The target was a bacterial toxin of the BrnT family. Its binding site comprised an exposed β-strand, a neighboring hydrophobic surface and an acidic helix near the C-terminus. All structures and outcomes described here were computed, and none was measured in an assay.

Target sequence: METVFRWDQAKARSNLRRHGVTFEEAASVFRDTLSVTIGDPLHSAEEDRFVTIGRSSRNRTLVVVHLDIRDAIRIISARLAARRERREYEEGTP

Starting minibinder, 87 residues: EIYYIMFNRSPEGRRLLERLVEFFRRNGIADVELRLEEGRYVIEFPAADLESLIRYAREAYEKGEDSPAFRRLARRVLIGLLLLASQ

Backbone model:
């Protein structure tokens, strides 16, 4: 079953302007089988917020904030991983 | 409160994740749990244990077992922990 991605177009445009990352590229992170997702579902009263770090289709390490709703992923924001985060993810020396 | 780190499931990873969780427990982090959920492995733990988990995950990565697979797994857990700490 294919994962469905959704997002607000205004947020996608703002994210591209601010961070240089399209939400289409952010969605590609979820094809990285080595990606790592964090979340705290017990803190969210209505929606669980998650953060995923992984490699995009453009071979960049991204940090993506998203909501998981049924069988869809709603992308909220995406940015390039900071240098320390990238180094840690890519098995470089700390 | 409870934090979560999730990974895609693989047969090789289950045994290694169990070893890593056991290592955490032996070092006093008794409430760390490993679950299988919808094709993903989930490590869940109290937020209060975050700093200790970072320390032991780093130890496992840097000084731990001789298996490259185990060290890569410890690093993935460490990445998740550091990401949580940065929130």
């Amino acid at each position: 079953m294919e994962t469905v991605f959704r997002w607000d177009q205004a947020k996608a445009r703002s994210n591209l302007r601010r961070h240089g990352v399209t939400f289409e590229e952010a969605a590609s992170v979820f094809r990285d089988t080595l990606s790592v997702t964090i979340g705290d579902p017990l803190h969210s009263a209505e929606e669980d917020r998650f953060v995923t770090i992984g490699r995009s289709s453009r071979n960049r390490t991204l940090v993506v904030v998203h909501l998981d709703i049924r069988d869809a992923i709603r992308i909220i924001s995406a940015r390039l991983a900071a240098r320390r985060e990238r180094r840690e993810y890519e098995e470089g020396t700390p | 409160e409870i934090y979560y780190i999730m990974f895609n499931r693989s047969p090789e990873g289950r045994r290694l994740l169990e070893r890593l969780v056991e290592f955490f427990r032996r070092n006093g982090i008794a409430d760390v749990e490993l679950r299988l959920e919808e094709g993903r492995y989930v490590i869940e733990f109290p937020a209060a244990d975050l700093e200790s988990l970072i320390r032991y995950a780093r130890e496992a990565y840097e000084k731990g077992e001789d298996s490259p697979a185990f060290r890569r797994l410890a690093r993935r857990v460490l990445i998740g922990l550091l990401l949580l700490a940065s929130q």

In the starting model, the binder's first strand paired with target T37 and G39, while its third helix lay against target I38, I53, E88 and Y89. Each design carried one binder mutation and was compared with the incumbent, the best design up to that point.

The mutation L83→M, in the third helix, was predicted to bind worse. Leucine had packed against target I38, V51 and I53, whereas methionine gave no reliable binding mode. Both are hydrophobic, so the longer, more flexible chain may have fitted this surface less well.

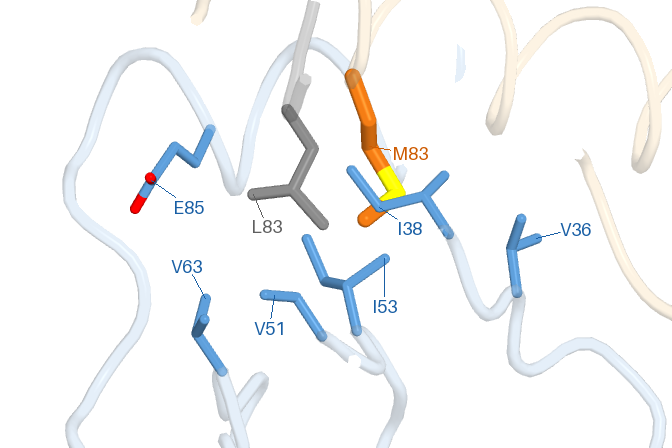
Close-up of L83→M near target I38, V51 and I53, with the old side chain in gray, the new one in orange and target residues in blue. Each close-up shows one of several predicted models, with close polar atoms joined by dashes; a bond that most other predictions lack is treated as absent in the text.

One turn earlier, I79→L increased predicted affinity and became the incumbent. Leucine kept isoleucine's contacts with target E88 and Y89 and also reached I53, while binder R76 gained a hydrogen bond to the backbone of target L34. Moving the branch point outward probably gave better access to the hydrophobic surface.

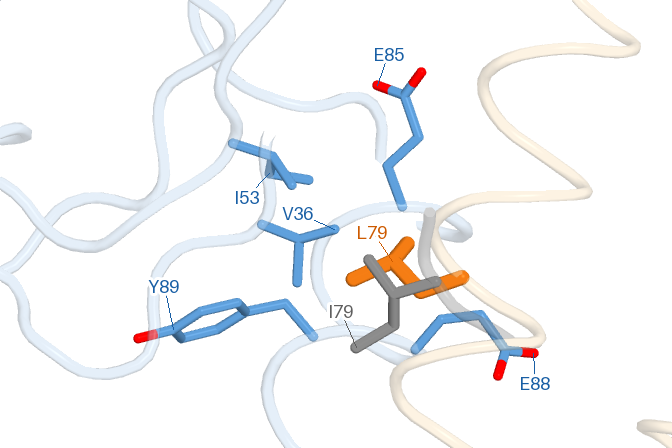
I79→L beside target I53, E88 and Y89.

In the first strand, I5→K was computed to be unfavorable. Isoleucine had rested on target I38; lysine instead contacted T37 and F50 and formed a salt bridge with D68. The strand slipped by one residue, so that binder Y3 and K5 replaced Y4 and M6 as the backbone partners of target G39 and T37. The salt bridge apparently did not compensate for this rearrangement.

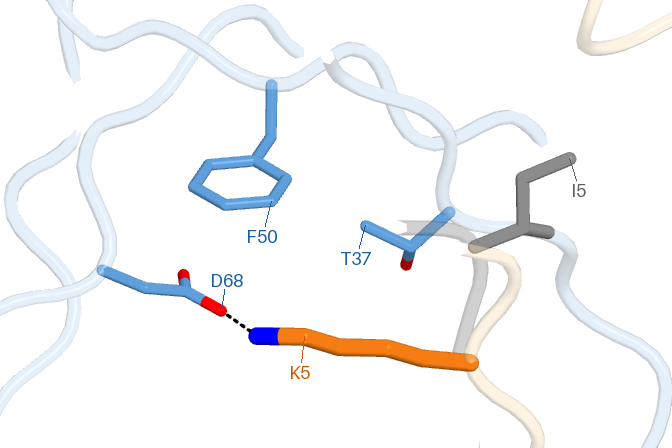
I5→K with target T37, F50 and D68, the old binder overlaid on the new pose.

Predicted affinity fell sharply with the neighboring mutation M6→Q. Methionine had hydrogen-bonded to target T37 through its backbone and packed against T37 and F50, but the variant could not be placed with confidence. Glutamine is similar in length, which suggested that its polar amide was a poor partner for the aromatic ring.

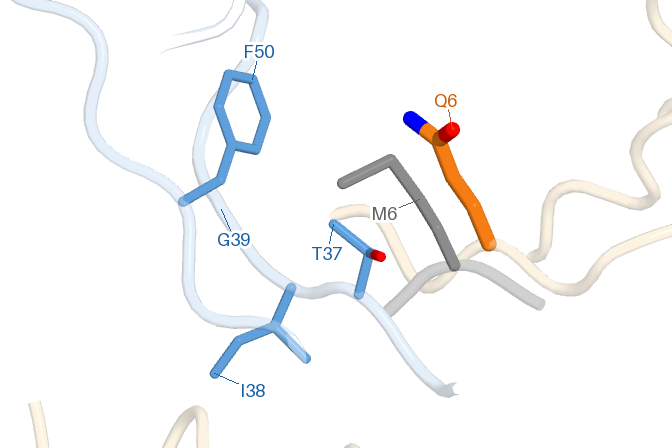
M6→Q near target T37 and F50.

The third-helix mutation R75→F was predicted to be strongly deleterious. Arginine had formed salt bridges with target E88 and E91, despite lying near the like charge of R87. Phenylalanine could offer no such pairing, a likely reason why no dependable pose emerged.

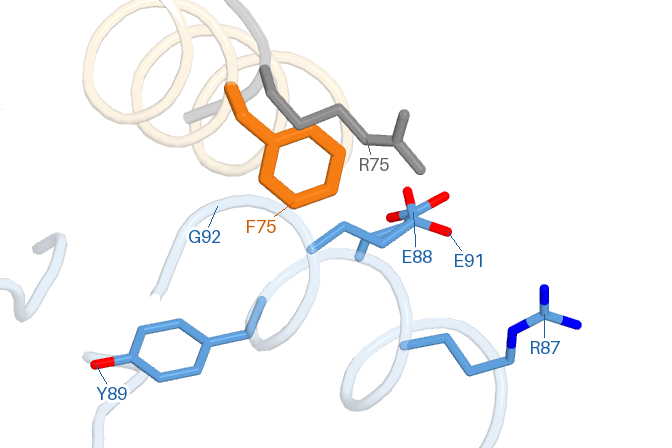
R75→F with target R87, E88 and E91.

With L79→E, the design was predicted to bind far worse. Leucine had packed on target I53, E88 and Y89, and its replacement left the complex poorly defined. A carboxylate here would plausibly be both partly buried and repelled by target E85 and E88.

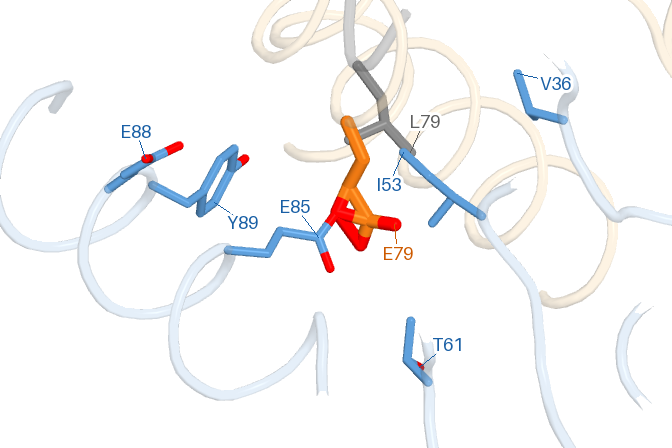
L79→E among target I53, E85, E88 and Y89.

Back in the first strand, I5→F was computed to be highly unfavorable. Isoleucine had contacted target I38, whereas the aromatic variant yielded no convincing arrangement. Together with lysine, it suggested that this position suited a compact, β-branched side chain, a shape that also favors strand formation.

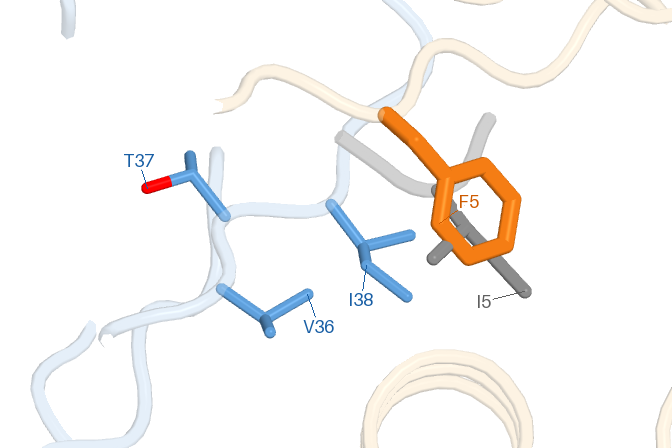
I5→F beside target V36, T37 and I38.

In the second helix, R58→Y was predicted to be beneficial and joined L79 in the incumbent. Neither side chain touched the target consistently in this comparison, so the contacts did not explain the gain.

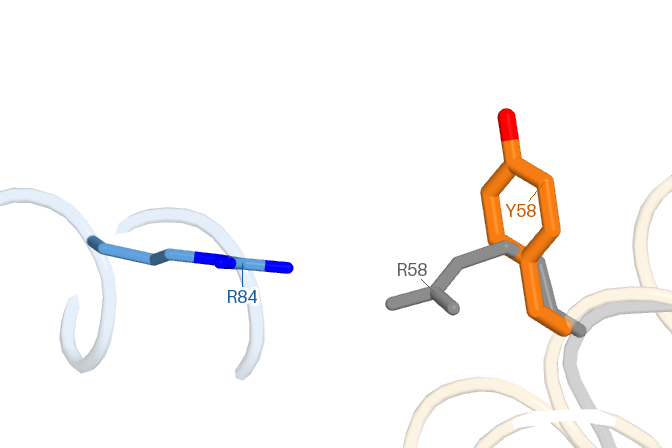
R58→Y with target R84.

Replacing the third-helix arginine through R75→S greatly decreased predicted affinity. Serine contacted target G92 and hydrogen-bonded to its backbone, but the salt bridges to E88 and E91 were gone, as were the contacts of binder R72 with target G92 and T93. Since both an aromatic and a small polar residue fared badly, the long, positive side chain appeared to be what mattered.

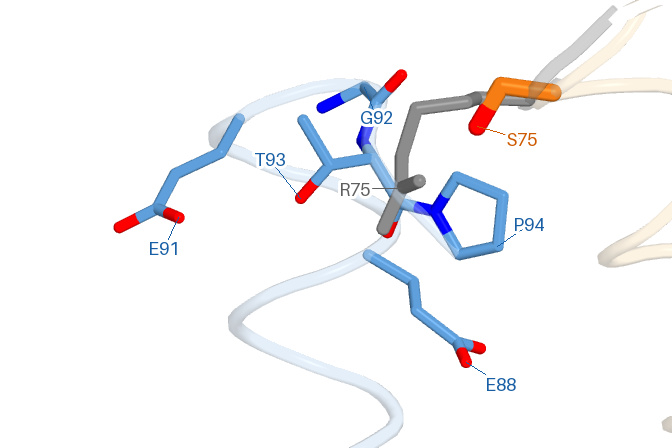
R75→S near target E88, E91 and G92.

At the N-terminus, E1→F was predicted to bind much worse. Glutamate had hydrogen-bonded to target H43, while phenylalanine only grazed target residues G39 to L42. The strand again slipped, pairing binder Y3 and I5 with target G39 and T37. The bulky ring may have favored this register while gaining little packing of its own.

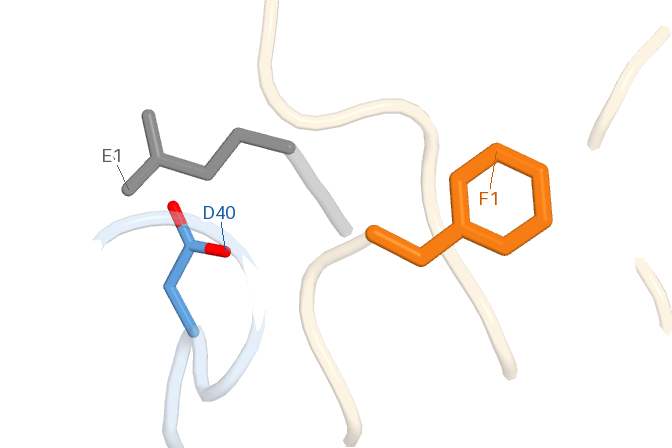
E1→F near target D40, with the old binder overlaid on the new pose.

Further along the strand, F7→Y caused a large drop in predicted affinity. Phenylalanine had packed against target V36, and tyrosine left the binder's placement uncertain. The only difference was a hydroxyl group, which may have lacked room or a polar partner there.

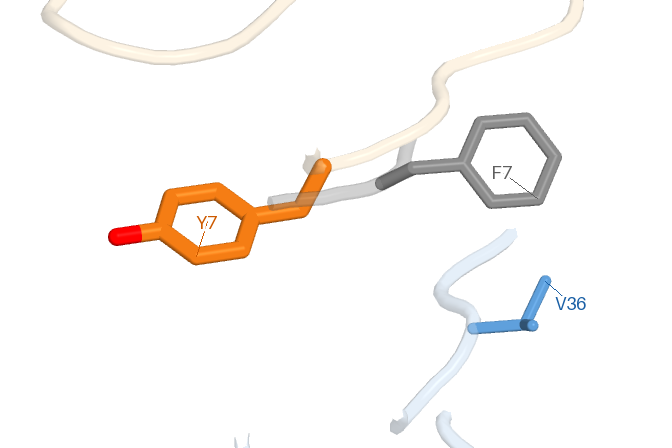
F7→Y beside target V36, with the variant overlaid on the earlier design's pose.

In the third helix, L83→N was computed to be very unfavorable. The incumbent's leucine lay against target I38, I53 and E85, but asparagine produced no trustworthy complex. Its amide was presumably costly to bury against the isoleucines.

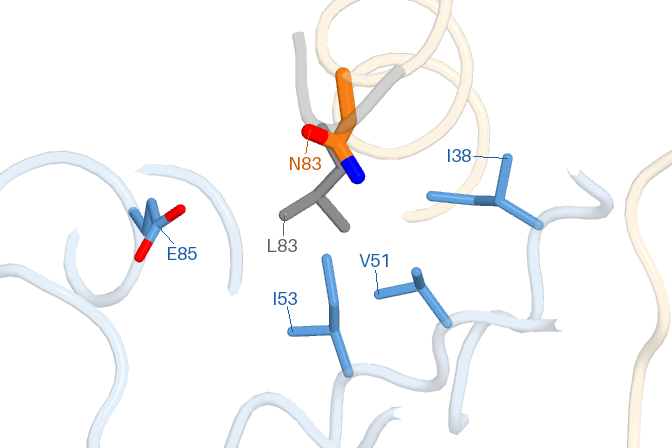
L83→N among target I38, V51, I53 and E85.

The N-terminal mutation E1→D was predicted to be about neutral, and the incumbent was retained. The shorter aspartate lost the hydrogen bond to target H43 and made no persistent contact, although binder Q87 now touched target I38. The bond to H43 therefore seemed dispensable.

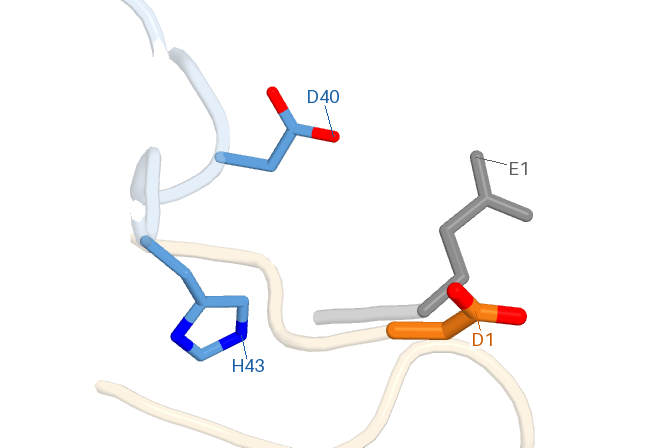
E1→D near target D40 and H43.

Predicted affinity decreased steeply with L83→V in the third helix. Valine touched the same target residues as leucine, I38, I53 and E85, so the contacts alone did not account for the loss. Valine is shorter and less favorable in helices, and the results for methionine, asparagine and valine together pointed to a need for leucine's shape as well as its hydrophobicity.

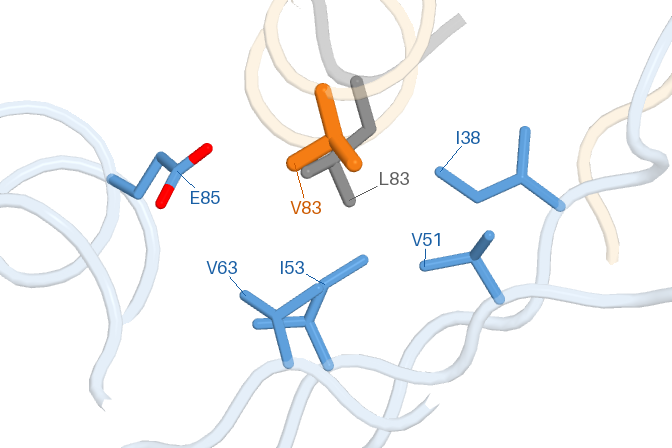
L83→V among target I38, V51, I53 and E85.

The mutation E1→S, at the N-terminus, was computed to be favorable and was carried forward. Serine gave up the hydrogen bond to target H43 and only brushed D40, L42 and H43, while binder L82 gained contact with target E88. A small, uncharged residue may have avoided both repulsion from target D40 and the bulk of phenylalanine.

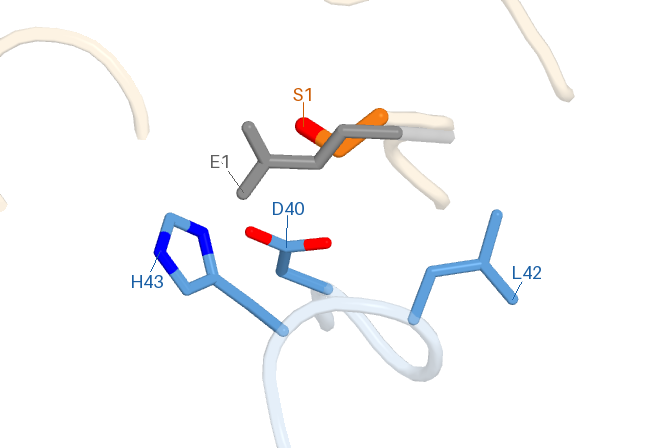
E1→S with target D40, L42 and H43.

In the first strand, Y4→Q was predicted to bind better and became the incumbent. Glutamine preserved the backbone hydrogen bond to target G39 and the contact with P41, though it no longer packed on G39. Binder M6 additionally reached target I38, so removing the ring may have let the strand settle more closely.

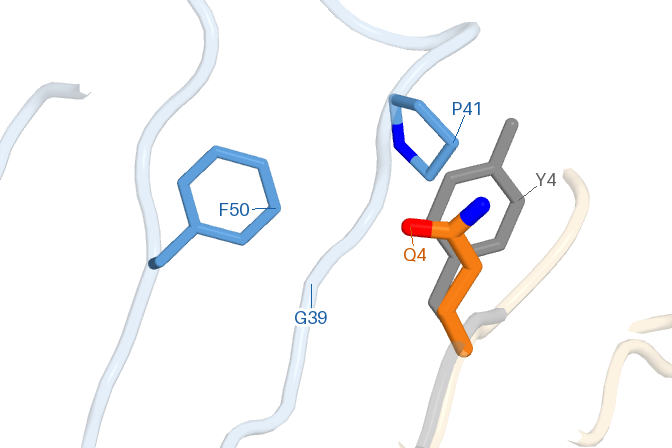
Y4→Q near target G39, P41 and F50.

The best design overall combined E1→S, Y4→Q, R58→Y and I79→L, and was predicted to bind far better than the starting design. In its confidently modelled interface, binder S1 hydrogen-bonded to target D40 and binder Y58 to target R84, although neither bond had been evident when those mutations were introduced.

Final sequence: SIYQIMFNRSPEGRRLLERLVEFFRRNGIADVELRLEEGRYVIEFPAADLESLIRYAYEAYEKGEDSPAFRRLARRVLLGLLLLASQ

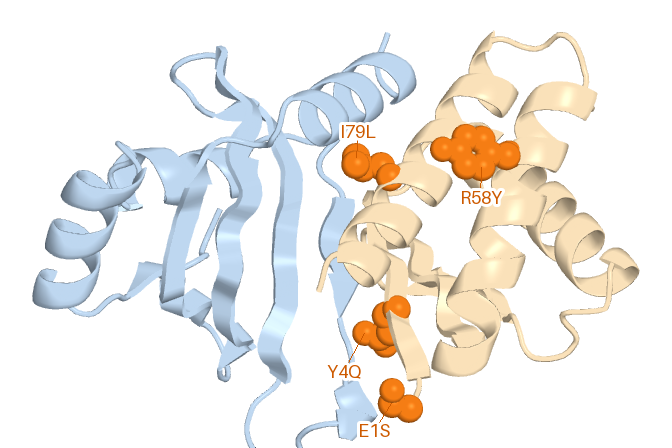
The final complex, with the target in pale blue, the binder in pale orange and the side chains that differ from the start as orange spheres.

Taken together, the predictions favored a binder strand paired through positions 4 and 6 with target G39 and T37. Along it they preferred a small, neutral residue at position 1, glutamine over tyrosine at 4, isoleucine at 5, methionine at 6 against target F50, and phenylalanine at 7 against target V36. In the helices they favored leucines at 79 and 83 on the target's I38 and I53 surface, arginine at 75 facing target E88 and E91, and, for less clear reasons, tyrosine at 58. They disfavored polar groups at the hydrophobic contacts, loss of the positive charge at 75, reshaping of the leucine at 83, and mutations that shifted the strand's register.